Engineer: The target is DNA-binding protein HU-beta from Pseudomonadota: MNKTELIEAVAIRSNTTKTQTAAMLNGLLDIIQKTLAGGNSVQLVGFGTFSITERASREGRNPATGKPLTIPAKKVVKFKPGKVLSDSAAAIKPAPASKSGKSKPTGKKK

The starting minibinder is: SNPAAAAINLIFEVAELKSIKDVEDIKNIMRDMVEDSKKRTSSDVVREIFDMFLEGVEFLLDAIIEAKRHQ

Backbone model:
Amino acid sequence: MNKTELIEAVAIRSNTTKTQTAAMLNGLLDIIQKTLAGGNSVQLVGFGTFSITERASREGRNPATGKPLTIPAKKVVKFKPGKVLSDSAAAIKPAPASKSGKSKPTGKKK
Amino acid sequence: SNPAAAAINLIFEVAELKSIKDVEDIKNIMRDMVEDSKKRTSSDVVREIFDMFLEGVEFLLDAIIEAKRHQ
């Protein structure tokens, strides 16, 4: 499967044109970037939430001169995984020690 | 209202319907898209966002692959 085939498969699932689907996929990262640049969090329902917080400036020293300097404030990216992503990550990493039976099995008998 | 969320969820829906090999190919497509986007920005914050996004996508696609191995 290549990118063109993925675009086609997504277009079928969404009942949209291949052109609209390609624009959506190619613009996905731009949408995330632009929303965060506008000072908003990005909530991707079913996936997680991106936000930017600002770490305060700090005092430091120039190692070459020994003079004090201010370490500037820094923007820090945070990602809070949604339940689906968090549950999937748990299912991959460890076989659970069976104590965490919070999720109910959805399987039915034959 | 959020086209990015819609796009991501549709990718996972497609991956659920495809073979393990096709899901591995989707992982590579997503990685290439992210790496290309990282080259087009000079912002370290934006690159960090893209790295976190790819990490989450790869976790979910790996979970889909693992589920298919147990079918």
């Amino acid at each position: 499967m290549n990118k063109t085939e993925l675009i086609e498969a997504v277009a079928i699932r969404s009942n949209t044109t291949k052109t609209q689907t390609a624009a959506m996929l190619n613009g996905l990262l731009d949408i995330i970037q632009k929303t965060l640049a506008g000072g908003n969090s990005v909530q991707l329902v079913g996936f997680g939430t991106f936000s930017i917080t600002e770490r305060a400036s700090r005092e430091g020293r120039n190692p070459a001169t020994g003079k004090p300097l201010t370490i500037p404030a820094k923007k820090v990216v945070k990602f809070k995984p949604g339940k689906v992503l968090s549950d999937s990550a748990a299912a991959i990493k460890p076989a659970p020690a069976s104590k965490s039976g919070k999720s109910k099995p959805t399987g039915k008998k034959k | 209202s959020n086209p990015a969320a819609a796009a991501i969820n549709l990718i996972f829906e497609v991956a659920e319907l495809k073979s393990i090999k096709d899901v591995e190919d989707i992982k590579n497509i997503m990685r290439d898209m992210v790496e290309d986007s990282k080259k087009r920005t000079s912002s370290d914050v934006v690159r960090e966002i893209f790295d976190m996004f790819l990490e989450g996508v790869e976790f979910l696609l790996d979970a889909i692959i693992e589920a298919k191995r147990h079918q």

Analyst: All the structures and binding outcomes here are computer predictions, with nothing measured.

Engineer: The first round makes Ser37Leu and Phe50Ile in the binder. Ser37 in helix 2 and Phe50 in helix 3 both rest on target Leu29, and Phe50 also meets target Gln33. What happens?

Analyst: The pair is expected to reduce affinity sharply, so the starting design remains the incumbent. No reliable bound arrangement emerges. Leucine may crowd target Leu29, or isoleucine may cover less than the ring does, but the effects can't be separated.

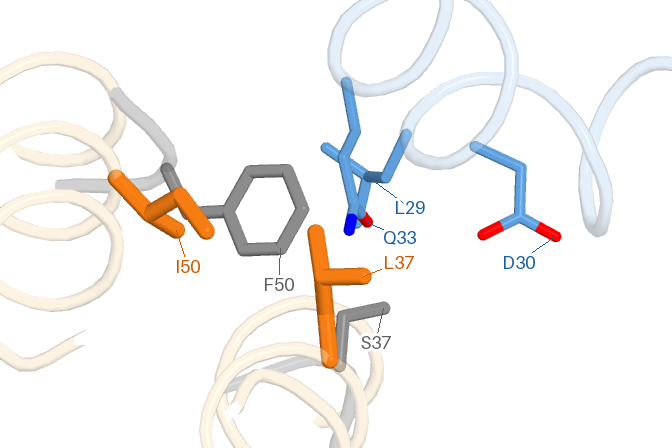
Ser37Leu and Phe50Ile are overlaid on the earlier pose, with old side chains gray, new ones orange, and target Leu29, Asp30 and Gln33 blue. The close-ups each come from a single predicted structure, whose polar contacts are dashed; the text counts only contacts that most of the models share.

Engineer: What about Phe50Tyr alone, adding a hydroxyl to the ring that lies against target Leu29 and Gln33?

Analyst: Predicted binding is about the same, and the incumbent stays. Tyrosine keeps both contacts and donates a hydrogen bond to the backbone of target Leu29. That bond may only repay the cost of taking the hydroxyl out of water.

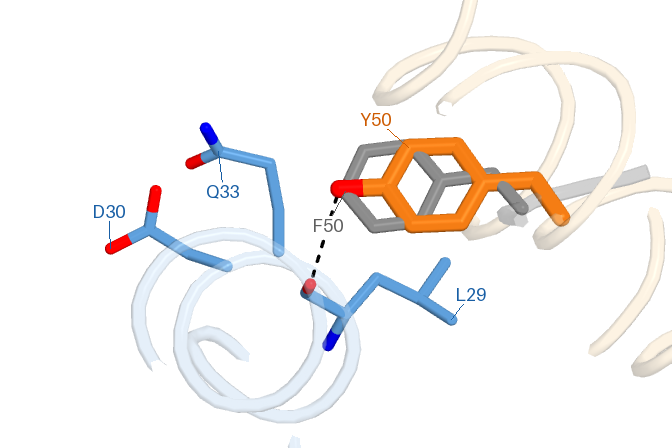
Phe50Tyr is shown beside target Leu29, Asp30 and Gln33.

Engineer: Next, Phe50Trp changes that same ring, together with Asn9Thr in helix 1, where Asn9 hydrogen-bonds to the backbone of target Val45.

Analyst: This is expected to hurt, and neither edit is kept. The variant's placement is uncertain. Threonine may be too short to make the bond, or tryptophan too large for the site.

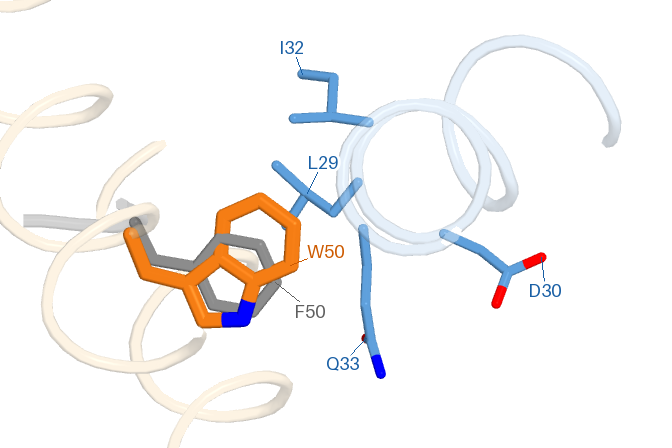
Phe50Trp appears with target Leu29, Ile32 and Gln33.

Engineer: And Phe50Leu with Pro3Ile? Binder Pro3 starts helix 1 and touches target Ile31.

Analyst: The variant is predicted to bind more weakly and is dropped, with no dependable contacts to inspect. Taken together, these rounds suggest that binder position 50 suits a phenylalanine-sized ring, although each unfavorable replacement comes with a second edit.

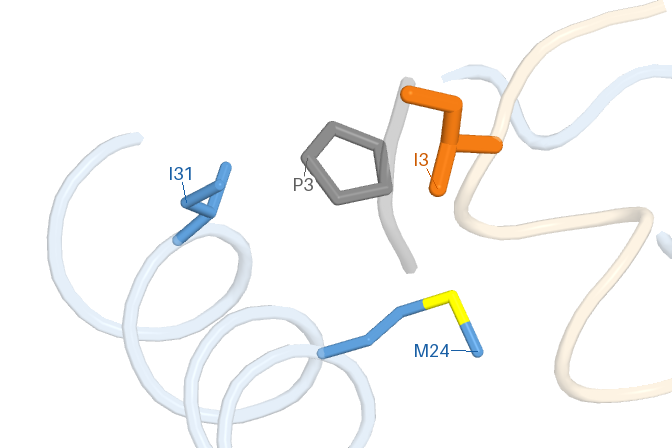
Pro3Ile is drawn near target Met24 and Ile31.

Engineer: Arg40Glu reverses a charge in helix 2. Binder Arg40 has no consistent contact with the target.

Analyst: It is expected to hurt badly, so arginine stays. The complex can't be modelled with confidence, and direct contacts don't explain the loss. Arginine might support the binder's own fold through nearby acidic residues.

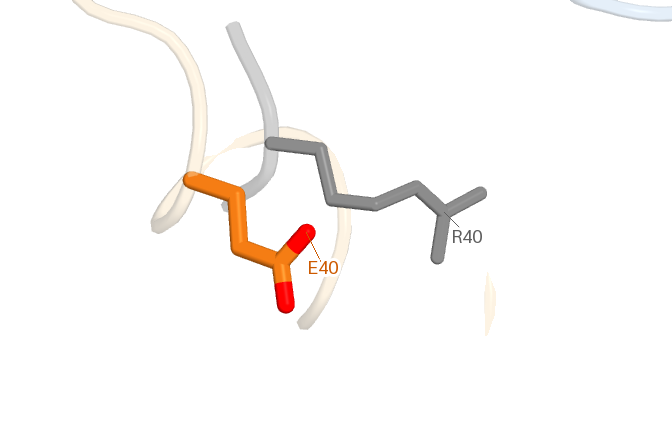
Arg40Glu is overlaid on the earlier pose, with no target residue close enough to draw.

Engineer: How does Ile26Phe fare? Binder Ile26, also in helix 2, sits against target Met1 and Leu6.

Analyst: It is predicted to bind far more weakly and is discarded. There is no trustworthy pose, but a rigid ring plausibly overfills a space suited to isoleucine, even though both are hydrophobic.

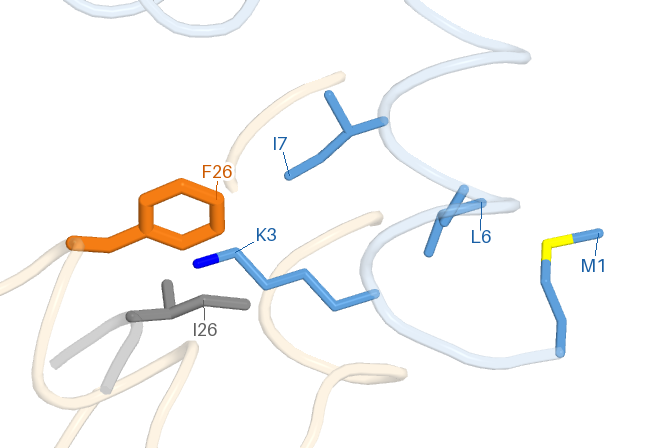
Ile26Phe is shown among target Met1, Lys3, Leu6 and Ile7.

Engineer: Leu60Arg puts a charge in helix 3, where binder Leu60 contacts target Phe47 and Leu85.

Analyst: That is expected to enhance affinity, and the variant becomes the incumbent. Arg60 only grazes target Val84. Elsewhere, binder Ala4 gains target Ile31 and binder Met52 gains target Phe50, while binder Asn2 loses its bond to the backbone of target Gln43 and binder Ile8 leaves target Leu28. These contacts offer no clear explanation, though the binder may settle differently with arginine's charge turned toward water.

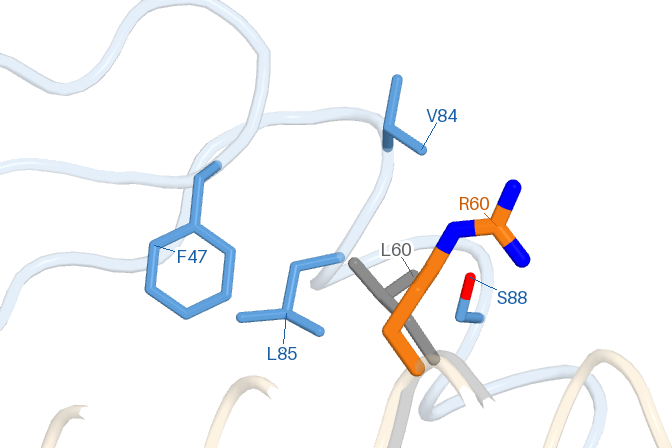
Leu60Arg appears with target Phe47, Val84, Leu85 and Ser88.

Engineer: On that background come Asp25Ser and Phe53Ala. Asp25 in helix 2 touches target Met1 and hydrogen-bonds to its backbone. Phe53 in helix 3 nestles among target Leu28, Leu29, Ile32, Leu44, Phe47 and Phe50.

Analyst: The pair is expected to reduce affinity and is set aside. Ser25 still touches target Met1 but lacks the bond, and Ala53 reaches only target Phe50. Binder Ile8 regains target Leu28, and binder Phe59 picks up target Lys93. Emptying a hydrophobic pocket is a likely cost, though the missing bond may also matter.

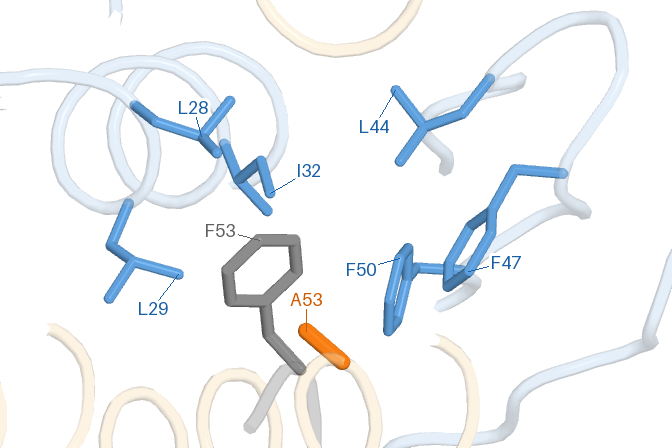
Phe53Ala is drawn amid target Leu28, Leu29, Ile32, Leu44, Phe47 and Phe50.

Engineer: What about Met33His in helix 2? In the incumbent, Met33 leans on target Lys3.

Analyst: This is predicted to bind much more weakly, so methionine stays. His33 meets target Asn26 instead, and packing is lost between binder Glu13 and target Arg13 and between binder Met52 and target Phe50. A stiff, polar ring probably can't follow the surface as flexible methionine does.

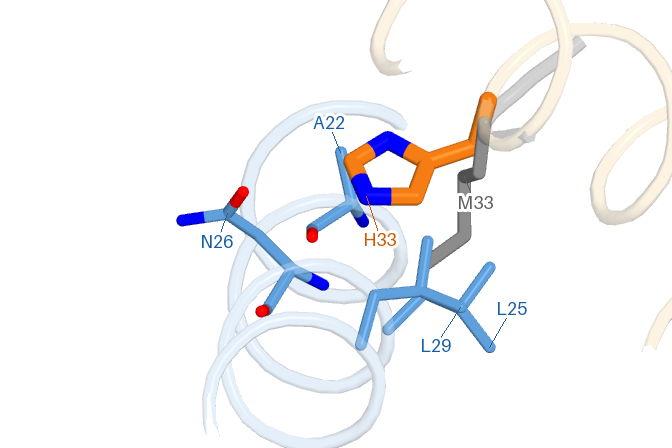
Met33His is shown near target Ala22, Leu25, Asn26 and Leu29, with the old binder overlaid on the new pose.

Engineer: Next are Asp22Thr and Ile49Tyr. Asp22 in helix 2 touches target Met1, and Ile49 in helix 3 touches target Leu36 and Val77.

Analyst: Together they are expected to hurt greatly, and the incumbent stands. No convincing pose results. Tyrosine may be too bulky here, but the loss of aspartate near the target's amino terminus could contribute.

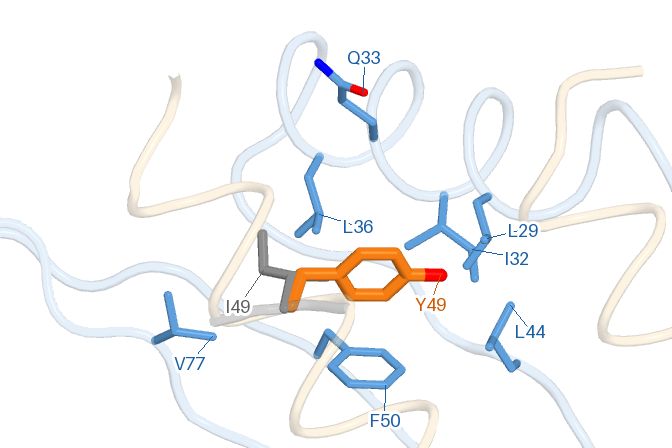
Ile49Tyr is overlaid on the earlier pose near target Ile32, Leu36, Phe50 and Val77.

Engineer: Ile49Ala shrinks that same residue, alongside Val46Ile one helical turn away. Binder Val46 contacts target Gln33.

Analyst: This pair is expected to help, and both edits join Arg60 in the incumbent. Ile46 reaches target Leu36 as well as Gln33, while Ala49 just brushes target Leu36, Phe50 and Val77. Binder Phe50 gains target Ile32, and binder Met52 loses target Phe50. Shifting bulk along the helix may seat it better, though neither edit can be credited alone.

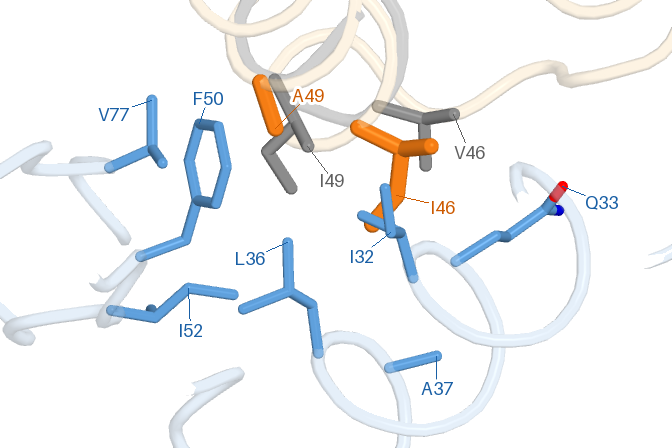
Ile49Ala and Val46Ile appear with target Gln33, Leu36, Phe50 and Val77.

Engineer: In helix 1, what do Leu10Gln and Ile11Glu do? Binder Leu10 lies against target Val10, Arg13 and Ser14, and binder Ile11 against target Leu25.

Analyst: They are expected to reduce affinity severely and are not kept. The binding geometry is unresolved. Burying polar groups, especially a charged glutamate, against greasy side chains would probably cost hydration with little in return.

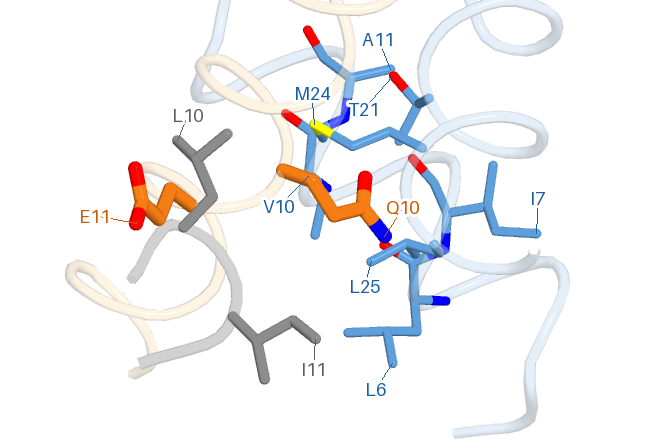
Leu10Gln and Ile11Glu are overlaid on the earlier pose beside target Val10, Met24 and Leu25.

Engineer: Back in helix 3, the edits are Ile46Phe and Glu48Asp. Ile46 touches target Gln33 and Leu36, and Glu48 touches target Val77.

Analyst: Expected affinity is essentially unchanged, so the incumbent holds. Phe46 adds target Ala37, while the shorter Asp48 hardly reaches target Val77. Binder Ala63 gains target Ser88, but binder Glu13 and Phe50 lose their packing against target Arg13 and Ile32, respectively. The gains and losses may cancel.

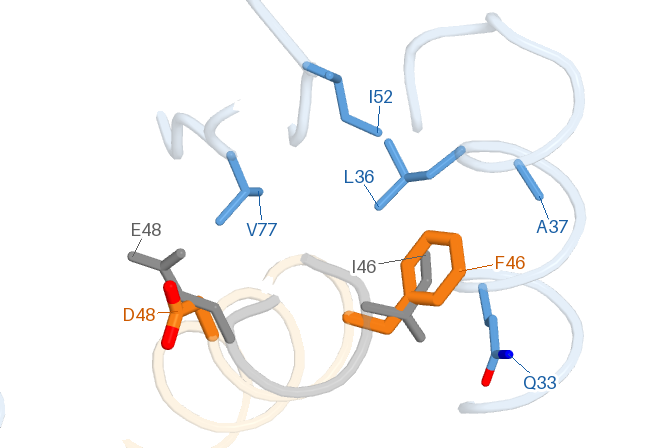
Ile46Phe and Glu48Asp are drawn with target Gln33, Leu36, Ala37 and Val77.

Engineer: And Val45Ile with Phe59Ile, both in helix 3? Binder Val45 rests on the target's strands around Ile52, Lys75, Val76 and Val77. Binder Phe59 meets target Ala89 and Ala95.

Analyst: The variant is predicted to bind more tightly and takes over as the incumbent. Ile45 keeps only target Lys75, whereas Ile59 fits along a target helix at Leu85, Ser88, Ala89 and Ile92. Binder Asp62 and Ala63 gain target Ile92 and Ser88, respectively. Removing the ring may let the helices draw closer, although this round doesn't isolate that edit.

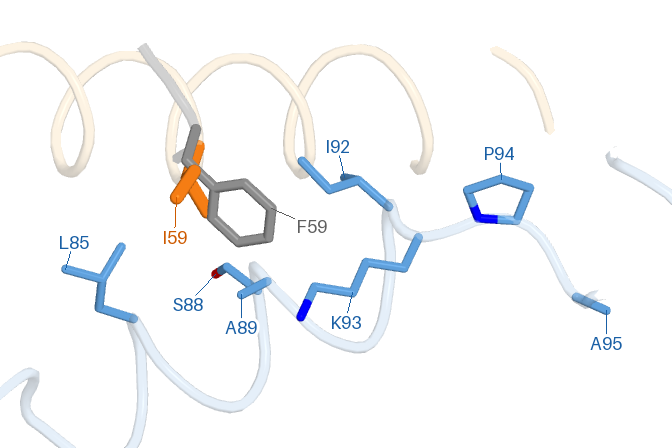
Phe59Ile is shown beside target Leu85, Ser88, Ala89, Ile92 and Ala95.

Engineer: What about Ile29Asn in helix 2? Binder Ile29 contacts target Asn2, Lys3 and Leu6.

Analyst: It is expected to hurt, so isoleucine remains. Asn29 gives up those contacts and only skims target Lys18. Binder Met33 shifts from target Lys3 to Leu25, binder Ala49 gains target Phe50, and binder Val14 loses target Arg13. The amide is probably too polar to cover target Leu6.

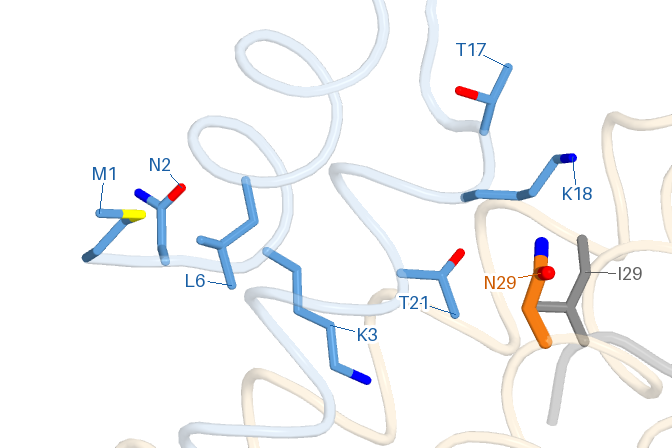
Ile29Asn appears with target Asn2, Lys3, Leu6 and Lys18.

Engineer: Ala63Ser adds a hydroxyl in helix 3, where binder Ala63 touches target Ser88.

Analyst: Predicted affinity stays about level, and the edit isn't carried forward. Ser63 keeps the contact and forms a hydrogen bond with target Ser88. Water may satisfy both hydroxyls about as well as they satisfy each other.

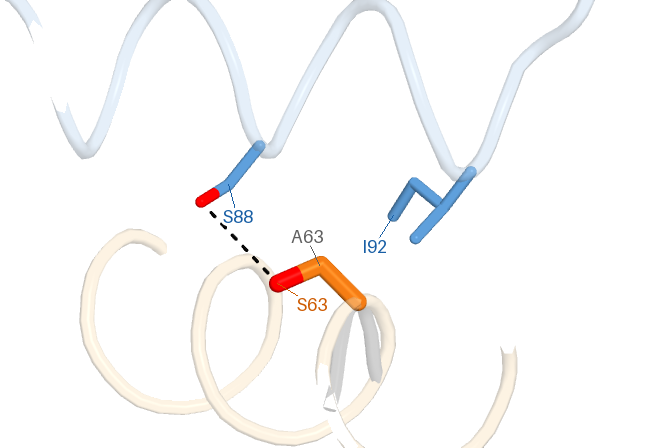
Ala63Ser is drawn next to target Ser88 and Ile92.

Engineer: How do Ala4Phe and Glu66Leu fare? Ala4 in helix 1 touches target Ile31, and Glu66 in helix 3 lightly brushes target Ile92.

Analyst: They are expected to reduce affinity, and both are dropped. Phe4 spreads over target Met24, Gly27, Leu28 and Ile31, and Leu66 settles on target Ile92. Binder Met33 gains target Leu25, while binder Ile46 loses target Leu36. The added contacts don't explain the outcome, though extra bulk might disturb the fit elsewhere.

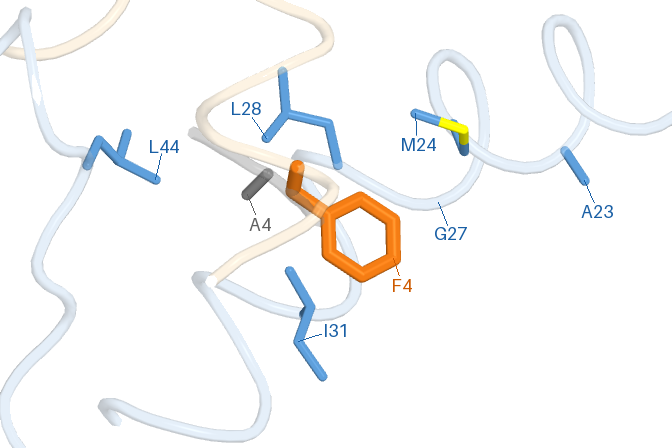
Ala4Phe is shown among target Met24, Gly27, Leu28 and Ile31.

Engineer: Val57Tyr changes a helix 3 residue that sits against target Phe47. What is the outcome?

Analyst: It is predicted to bind far more weakly, so valine stays. The variant can't be placed reliably. There is probably too little room beside target Phe47 for a large ring with a polar tip.

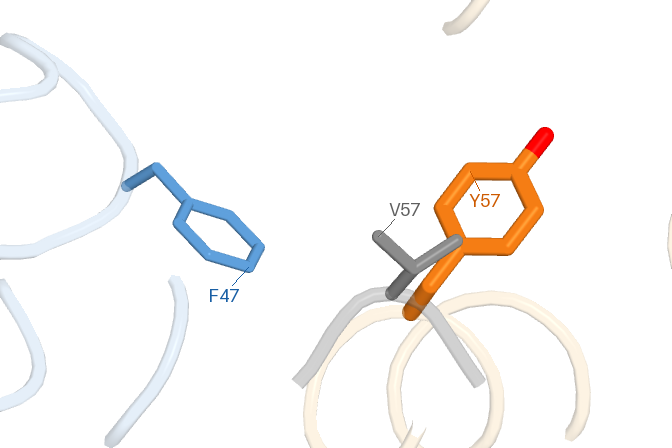
Val57Tyr is overlaid on the earlier pose beside target Phe47.

Engineer: Then Glu13Asp with Ile45Val? Glu13 in helix 1 forms a salt bridge with target Arg13, and binder Ile45 touches target Lys75.

Analyst: No real change in binding is predicted, and the incumbent is retained. Asp13 keeps the bridge and also rests against target Arg13, while binder Val45 still meets target Lys75. Since restoring valine seems to cost little, Phe59Ile probably drives the earlier gain, unless Asp13 masks a loss.

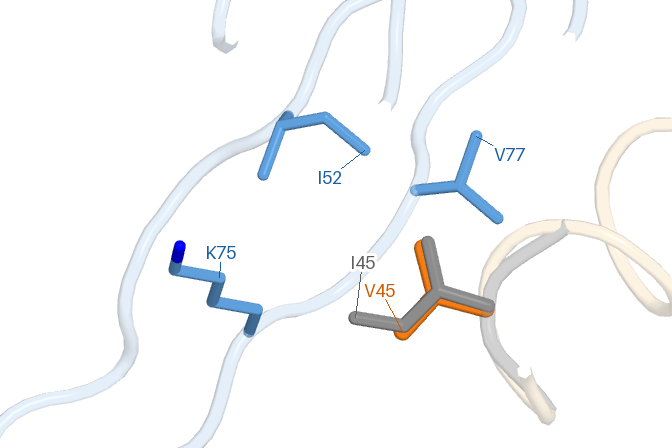
Ile45Val appears with target Ile52, Lys75 and Val77.

Engineer: Which design is best overall?

Analyst: The one carrying Val45Ile, Val46Ile, Ile49Ala, Phe59Ile and Leu60Arg. Its interface is modelled with confidence, and it is predicted to bind far more tightly than the start.

Its sequence is: SNPAAAAINLIFEVAELKSIKDVEDIKNIMRDMVEDSKKRTSSDIIREAFDMFLEGVEIRLDAIIEAKRHQ

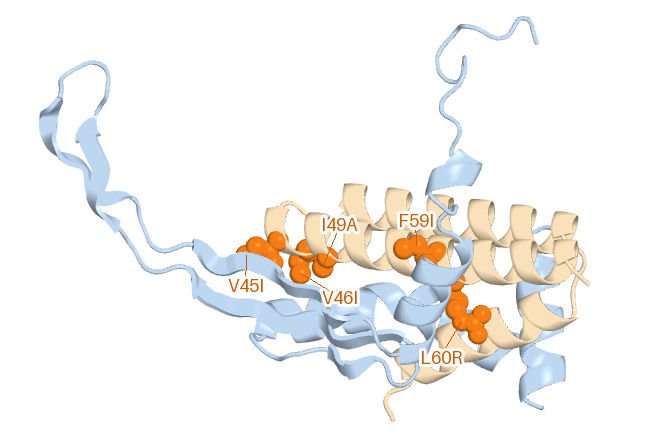
The whole final complex shows the target in pale blue and the binder in pale orange, with side chains that differ from the start as orange spheres.

Engineer: So what does this target want from a binder?

Analyst: The predictions favor a hydrophobic face with closely matched side-chain sizes. At its center, binder Phe53 fills the pocket around target Leu28, Ile32 and Phe47, flanked in the binder by a small Val57 and phenylalanine or tyrosine at 50. Binder Ile26, Ile29 and Met33 cover the target's amino-terminal region, and positions 10 and 11 appear best left nonpolar.

Along helix 3, they favor isoleucine at 46 paired with alanine at 49, probably isoleucine at 59, and arginine over leucine at 60. The extra hydrogen bonds from binder positions 50 and 63 bring no predicted gain.

They argue against large rings at binder positions 26 and 57, polar replacements at 29 and 33, and reversing the charge at 40. On the less certain evidence of paired edits, they also disfavor rings at 4 and 49 and cutting back Phe53.